# Nanobody mutations against a bacterial TfoX N-terminal domain-containing protein

The target is a bacterial TfoX N-terminal domain-containing protein.

Target sequence: MGTKGDKLTPVSQAAAEQLVSRLAKVEGISAKKMFGGHGIFHQGKMFGIVDSKGNVYFKVNDSSYKKYAEQDSHKHGKMPYYSVPVKVLENEVTLLEWAWESIEISKL

Starting nanobody, numbered sequentially rather than by an antibody scheme: ELQLVESGGGLVQAGGSLTVSCAASGFPLSIYLMGWSRQAPGKERELVAMIIDRLYTQYADTVEGRFTISRDNAKNTLYLQMNSLKPEDTAMYYCVADSAGVVISGENDFDYWGQGTQVTVSG

The two are predicted to dock like this:
């Protein structure tokens, strides 16, 4: 999803497609275009957001919050989704680990 | 198979309020991504509200602050409370649902659609 007032851009579409492709080892990953961005789902539960500018956010809870805060991640509006650090996005193993954590959080 | 039946539409004066309901049968609503879409005469369908998870919702800019989506899992029913209605809100309102099955889906690509309930705002 995007922020209020945003419209969908090719950047958001490309980022969502890239993210889904990079997470393809995990069965059941999908994306839905909504409100200027994309929701990122595992088996129907949202665990990620790609905003209208292509920024990636993962779902966070009290136990995972610290590592996002240590990287100066910012919150997506009022939702418990925080920006994924560039160093995480640059490493396929780390990206999968952080995504899987957020997938598990989405099921709680 | 999931079945969706909307109700509660009708004629209302501008500035008024109305709640529409969507009764689901066949499967629990909780396993689907659920929302409301609308189509005004001569216009394309517009997604107006989605439940993201138990605690979070999202709305189109055109209805934010006026419409509230909610779900009662015990009654297997989805609601849309519409306040401060405007003539521009006149539309057929559809309950919509997705299952997990499409890798990337469009904003109006839903697996399940109800028959719709008409909301007409006069004034």
């Amino acid at each position: 999803m995007g922020t209020k007032g945003d419209k969908l851009t090719p950047v958001s579409q490309a980022a969502a497609e890239q993210l889904v492709s990079r997470l393809a080892k995990v069965e059941g990953i999908s994306a839905k275009k909504m409100f200027g961005g994309h929701g990122i789902f595992h088996q129907g539960k949202m665990f990620g957001i790609v905003d209208s500018k292509g920024n990636v956010y993962f779902k966070v809870n009290d136990s995972s919050y610290k590592k996002y805060a240590e990287q100066d991640s910012h919150k997506h509006g009022k939702m418990p989704y925080y920006s994924v650090p560039v160093k995480v996005l640059e490493n396929e193993v780390t990206l999968l680990e952080w995504a899987w954590e957020s997938i598990e959080i989405s099921k709680l | 198979e999931l079945q969706l039946v909307e109700s509660g539409g009708g004629l209302v004066q501008a500035g008024g309020s109305l709640t529409v309901s969507c009764a689901a049968s066949g499967f629990p609503l909780s396993i689907y991504l659920m929302g409301w879409s609308r189509q005004a005469p001569g216009k394309e369908r517009e997604l107006v509200a989605m439940i993201i998870d138990r605690l979070y919702t999202q709305y189109a800019d055109t209805v934010e602050g006026r419409f509230t989506i909610s779900r009662d899992n015990a009654k297997n029913t989805l609601y849309l409370q519409m306040n401060s209605l405007k003539p521009e809100d006149t539309a057929m309102y559809y309950c919509v649902a997705d299952s997990a099955g499409v890798v990337i889906s469009g904003e109006n690509d839903f697996d399940y659609w109800g028959q719709g309930t008409q909301v007409t705002v006069s004034g």

All structures and binding effects here are computed, and it would take experiments to confirm them.

## CDR3 at target Lys32, CDR2 at the target's methionines

The starting nanobody is the initial reference, the design that variants are compared with. The first mutation is Asp98Asn in CDR3, where the aspartate forms a salt bridge with target Lys32. Flag on this one: a large predicted affinity loss. The variant cannot be placed reliably on the target. Asparagine is about the same size but neutral, so the missing charge is the likely cause.

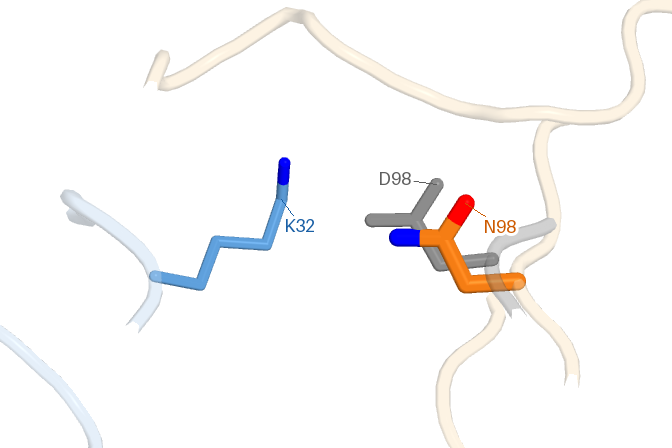
Asp98Asn laid onto the reference pose, with the old side chain gray, the new one orange and target Lys32 blue. Throughout, dashed lines are the polar contacts of just the one model drawn; the discussion ignores those that don't recur across predictions.

Ile52Leu alters a CDR2 residue that rests against target Met34, Met46 and Met79. This variant is predicted to lose affinity. Leucine keeps Met34 and Met79 but misses Met46, and binder Glu107 loses its hydrogen bond to the backbone of target Phe35. Isoleucine's branching probably fits this patch better.

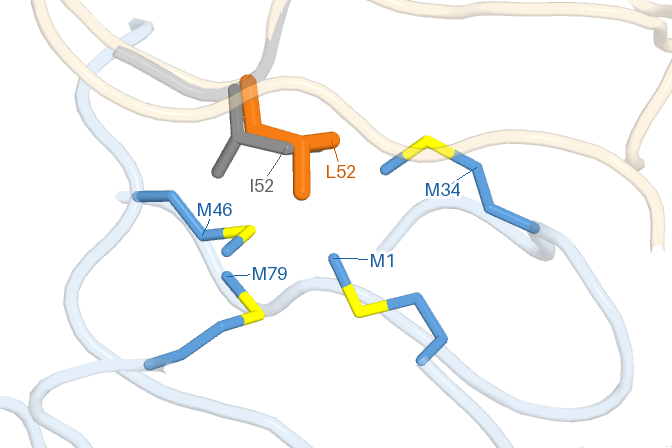
Ile52Leu among target Met1, Met34, Met46 and Met79.

Phe110Leu removes a CDR3 ring that lies against target Lys32. With this mutation, modelled binding should weaken sharply. No dependable pose emerges, but leucine may be too small to cover the lysine's hydrocarbon stem as the ring does.

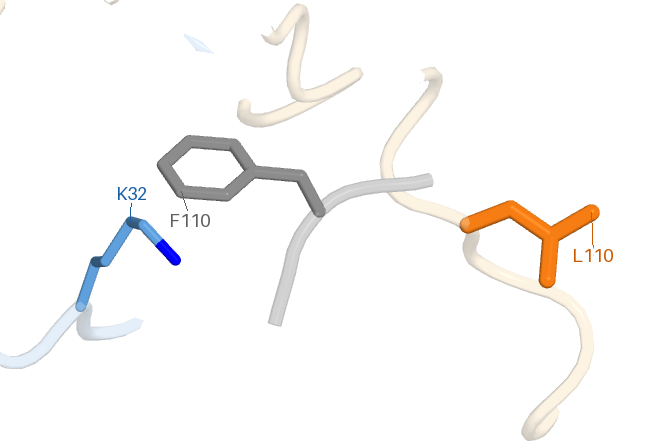
Phe110Leu laid onto the reference pose beside target Lys32.

Phe110Tyr adds a hydroxyl to that same ring. I'd call it a loser for predicted binding, though by less than leucine. The pose is again uncertain. Keeping the ring seems to limit the damage, while the hydroxyl may be hard to accommodate.

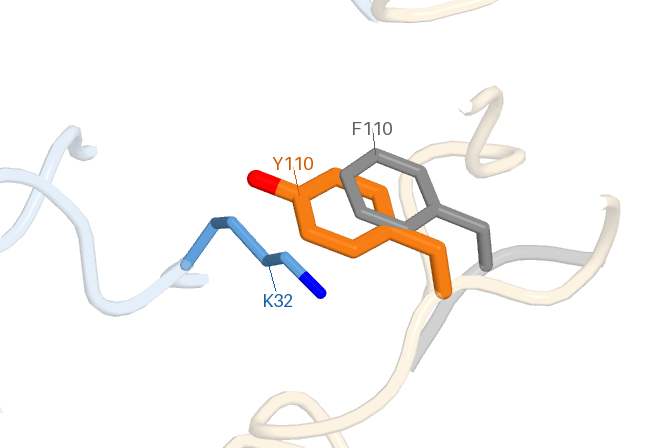
Phe110Tyr next to target Lys32.

Back in CDR2, Tyr56Arg replaces a ring that touches target Met79 and Pro80. The flag here is a steep drop in computed affinity. The model settles on no convincing complex. Aromatic rings pair well with methionine and proline, and a flexible, charged arginine is presumably a poor substitute.

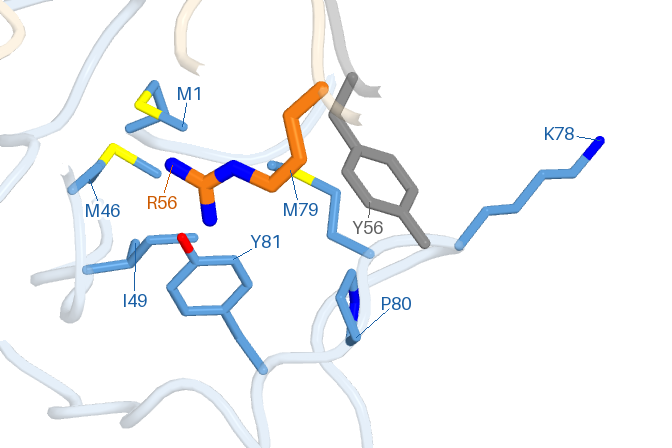
Tyr56Arg laid onto the reference pose, near target Lys78, Met79, Pro80 and Tyr81.

Ala100Leu enlarges a CDR3 residue whose only partner is target Gln43. The variant gains predicted affinity and becomes the reference. Leucine now meets target Lys32, Phe41 and Gly44. Binder Asp98 and Ser105 also close in on that lysine, and binder Gln58 reaches target Met79. The larger side chain likely fills space that alanine leaves empty.

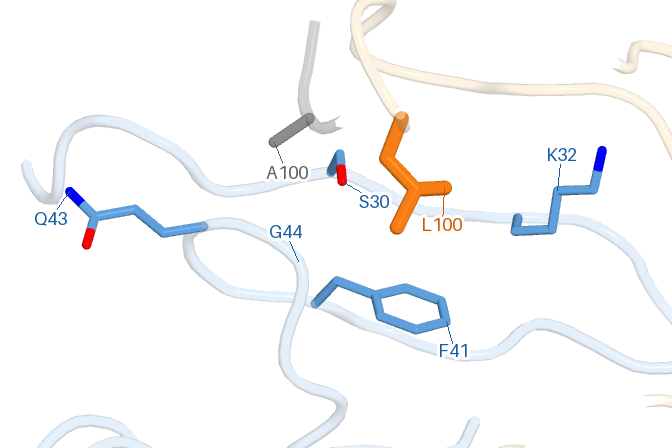
Ala100Leu with target Lys32, Phe41, Gln43 and Gly44.

## The CDR2 strand and the CDR3 backbone

With Leu100 in place, Ile52Asn puts an amide where isoleucine meets the target's methionine cluster. When it is applied, predicted binding should become far weaker. There is no trustworthy pose to inspect. Taken with the milder leucine result, this suggests that position 52 needs hydrophobicity first and a matching shape second.

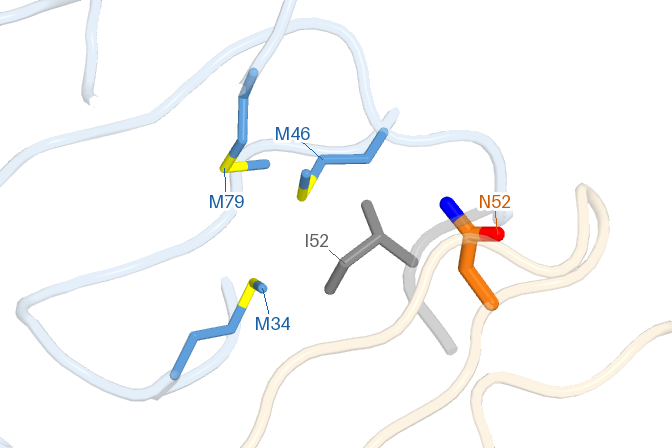
Ile52Asn with target Met34, Met46 and Met79.

Gln58Met changes a CDR2 side chain lying against target Phe35 and Met79. I'd call it a winner for predicted binding, and it joins Leu100 in the reference. Methionine keeps both partners, although binder Ile52 loses touch with target Met34. My reading is that a thioether suits these nonpolar neighbours better than an amide, which is costly to strip of water.

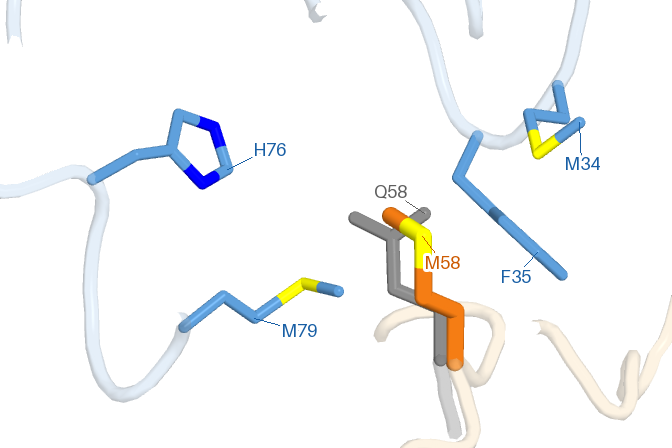
Gln58Met near target Met34, Phe35, His76 and Met79.

Gly106Asn adds a side chain where the CDR3 backbone hydrogen-bonds to target Lys32. Flag on Gly106Asn: an expected loss of affinity. That bond survives, and binder Arg54 gains one to the backbone of target Leu108, but binder Ser105 no longer nestles against the lysine. The loop may need glycine's small size or conformational freedom.

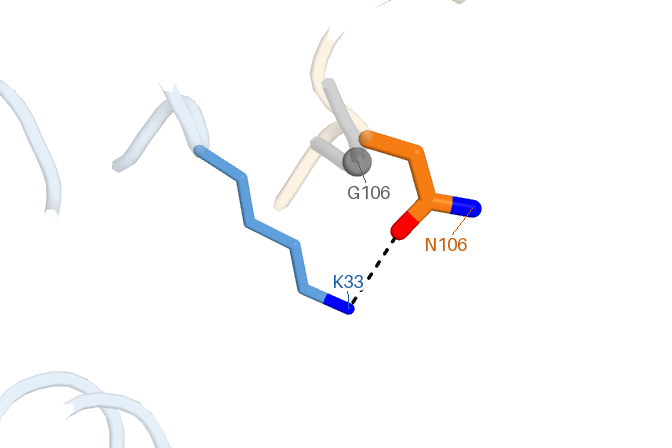
Gly106Asn beside target Lys33.

Thr57Ser trims a methyl group from a CDR2 residue with no consistent target contact. This design gains affinity in the prediction, so Ser57 is carried forward with Met58 and Leu100. Serine has no regular partner on the target either, and the contacts do not explain the gain.

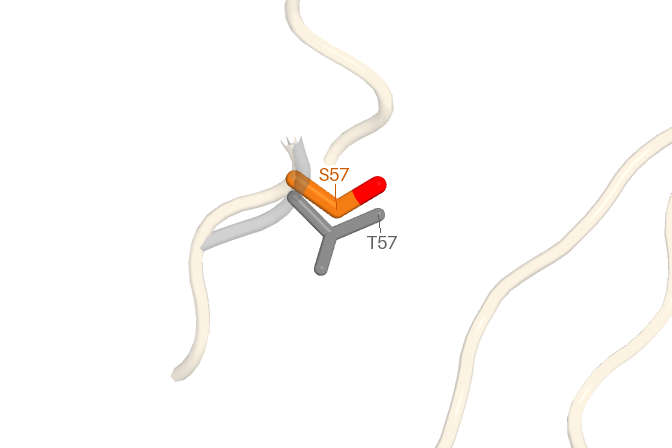
Thr57Ser, with no target residue close enough to draw.

Ser105Leu changes a CDR3 residue whose backbone pairs with those of target Ala31 and Lys33, and which also touches and hydrogen-bonds to target Lys32. With leucine there, the modelled interaction should weaken greatly. Of those contacts only the Lys33 bond remains, and binder Asp98 and Leu100 both lose their packing against target Lys32. The bulk probably stops the loop from lying close along the target strand.

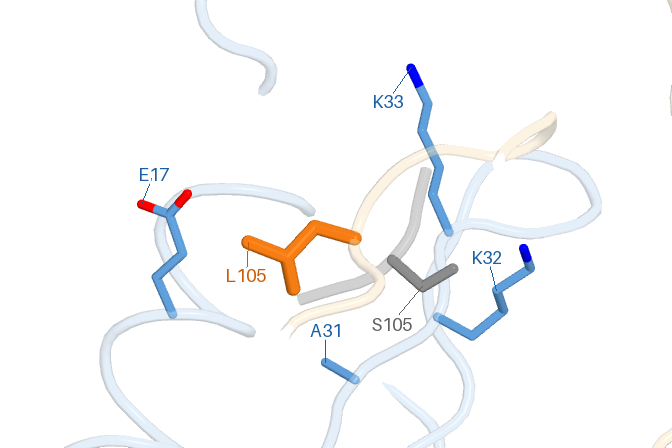
Ser105Leu with target Glu17, Ala31, Lys32 and Lys33.

## CDR1 and the residues facing target Lys32 to Phe35

Ile31Asp puts a charge at a CDR1 position that makes no lasting contact with the target. I'd call it neutral for predicted binding, and the reference keeps isoleucine. Aspartate also stays out of the interface, which is probably why such a big chemical change matters so little.

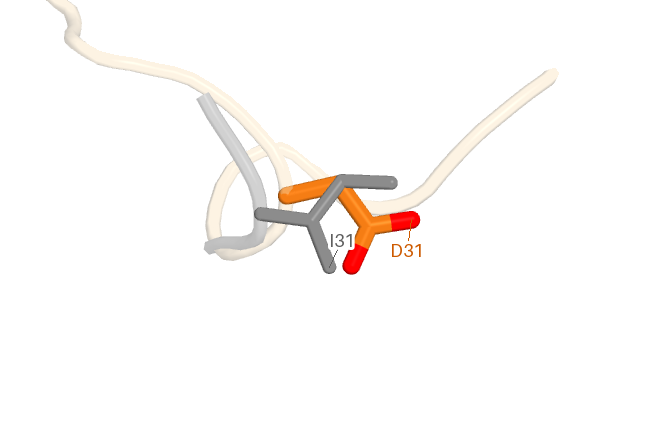
Ile31Asp, with no target residue within drawing range.

Phe110Arg swaps the CDR3 ring beside target Lys32 for a positive side chain. This one is flagged for a large loss of computed affinity. The binder shifts, and arginine finds no stable partner on the target. Binder Val103 and Ser105 lose their backbone bonds to target Ala31, and the serine also loses its hydrogen bond to the lysine. Charge repulsion may contribute, but leucine and tyrosine fall short too, pointing to a specific fit for phenylalanine.

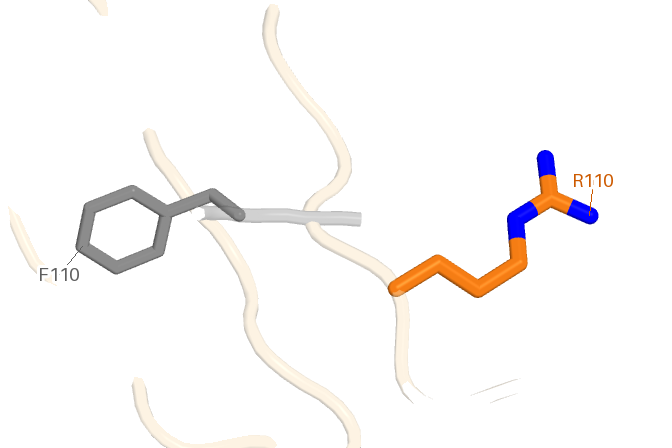
Phe110Arg with the reference binder laid onto the new pose and no target residue near enough to draw.

Met50Leu alters a CDR2 contact with target Phe35. The variant is expected to keep about the same affinity, and it is not carried forward. Leucine touches target Met34 as well as Phe35, and binder Glu107 also reaches Met34. Meanwhile, binder Asp98 and Ser105 give up some contact with target Lys32, so the gains and losses may cancel.

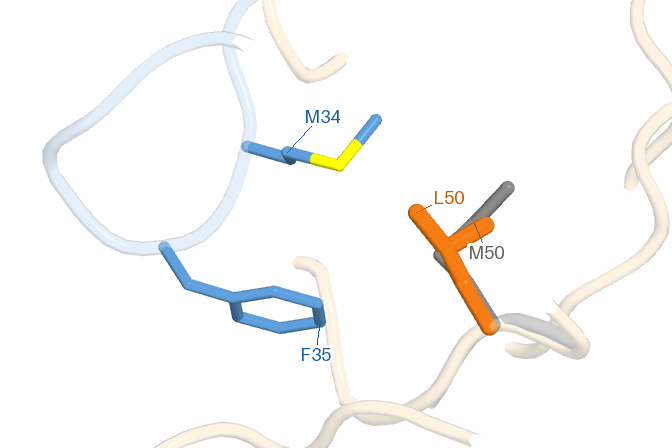
Met50Leu against target Met34 and Phe35.

Met58Lys puts a charge where the reference's methionine touches target Met1, Phe35 and Met79. When it is applied, predicted binding should weaken. Lysine still reaches Phe35 and Met79 but not Met1, while binder Glu107 picks up target Met34. Since glutamine and lysine both trail methionine, this site appears to prefer a nonpolar tip.

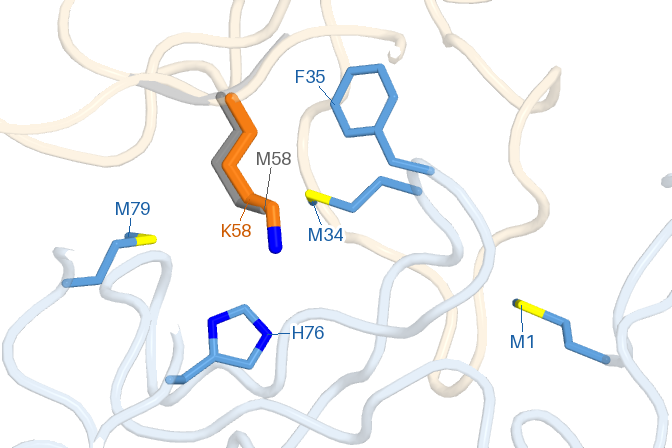
Met58Lys near target Met1, Met34, Phe35 and Met79.

## CDR3 along the target strand

Ser105Trp places a large ring system at the serine that lies along target Ala31, Lys32 and Lys33. I'd call it a heavy loser for modelled binding. Tryptophan leans on target Ala31 and His38, but the serine's hydrogen bonds are gone. Binder Val103 and Gly106 lose their backbone bonds too, and binder Ile104 leaves target Glu17. As with leucine, bulk seems to pry the loop off the strand.

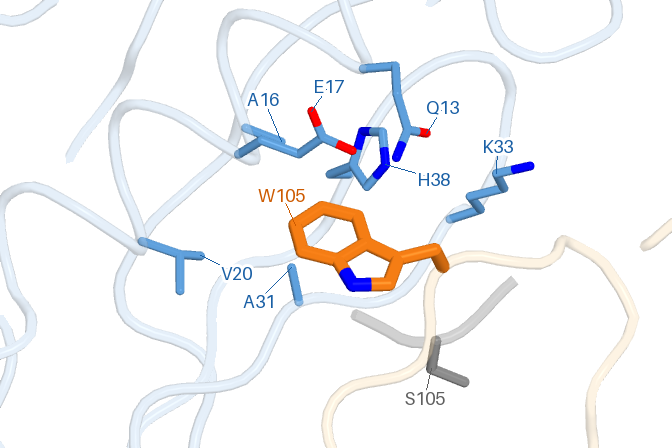
Ser105Trp with target Glu17, Ala31, Lys33 and His38.

Glu107Phe replaces a CDR3 glutamate that rests on target Lys33 and hydrogen-bonds to the backbone of target Phe35. Flag on Glu107Phe: a large predicted loss of affinity. The pose changes, with the ring against target Ala16, Glu17, Ala31 and His38, and binder Gly106 pairing with the backbone of target Ile29 and Ala31. Binder Leu100 leaves target Lys32 and Phe41, and binder Val103 loses its backbone bond. The glutamate probably helps hold the loop in register, and the new contacts apparently cannot compensate.

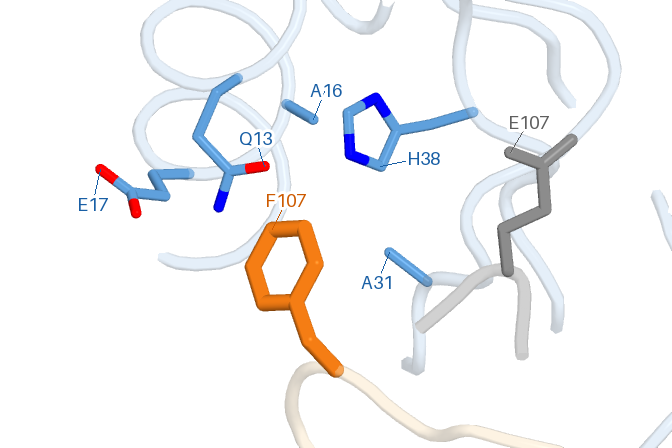
Glu107Phe with the reference binder laid onto the new pose, near target Ala16, Glu17, Ala31 and His38.

## The whole interface

The best design carries Thr57Ser, Gln58Met and Ala100Leu, and it is predicted to bind far better than the start.

Final sequence: ELQLVESGGGLVQAGGSLTVSCAASGFPLSIYLMGWSRQAPGKERELVAMIIDRLYSMYADTVEGRFTISRDNAKNTLYLQMNSLKPEDTAMYYCVADSLGVVISGENDFDYWGQGTQVTVSG

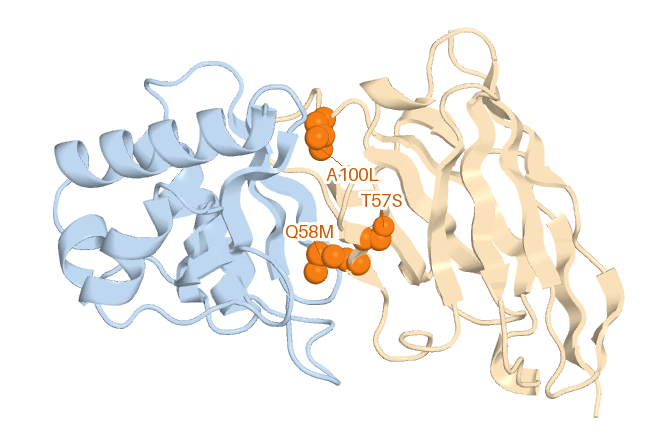
The final complex, with the target pale blue, the binder pale orange and the side chains of Ser57, Met58 and Leu100 as orange spheres.

The predictions favor a CDR3 that surrounds target Lys32, with a negative charge at binder position 98, leucine rather than alanine at 100 and phenylalanine at 110. Along the target strand, they favor keeping binder Val103's backbone bond, the small Ser105 and Gly106, and the hydrogen-bonding Glu107.

Against the target's methionines, Phe35 and Pro80, they favor hydrophobic and aromatic side chains in CDR2: isoleucine at 52, tyrosine at 56, methionine at 58 and either methionine or leucine at 50. Serine is preferred to threonine at 57 for reasons that remain unclear. Binder Asp53 forms a salt bridge with target Lys59, though no design tests its importance.

The changes to avoid, by these predictions, are neutralizing binder Asp98, replacing Phe110 even with tyrosine, putting amides or charges into CDR2's hydrophobic contacts, and adding bulk at positions 105 to 107.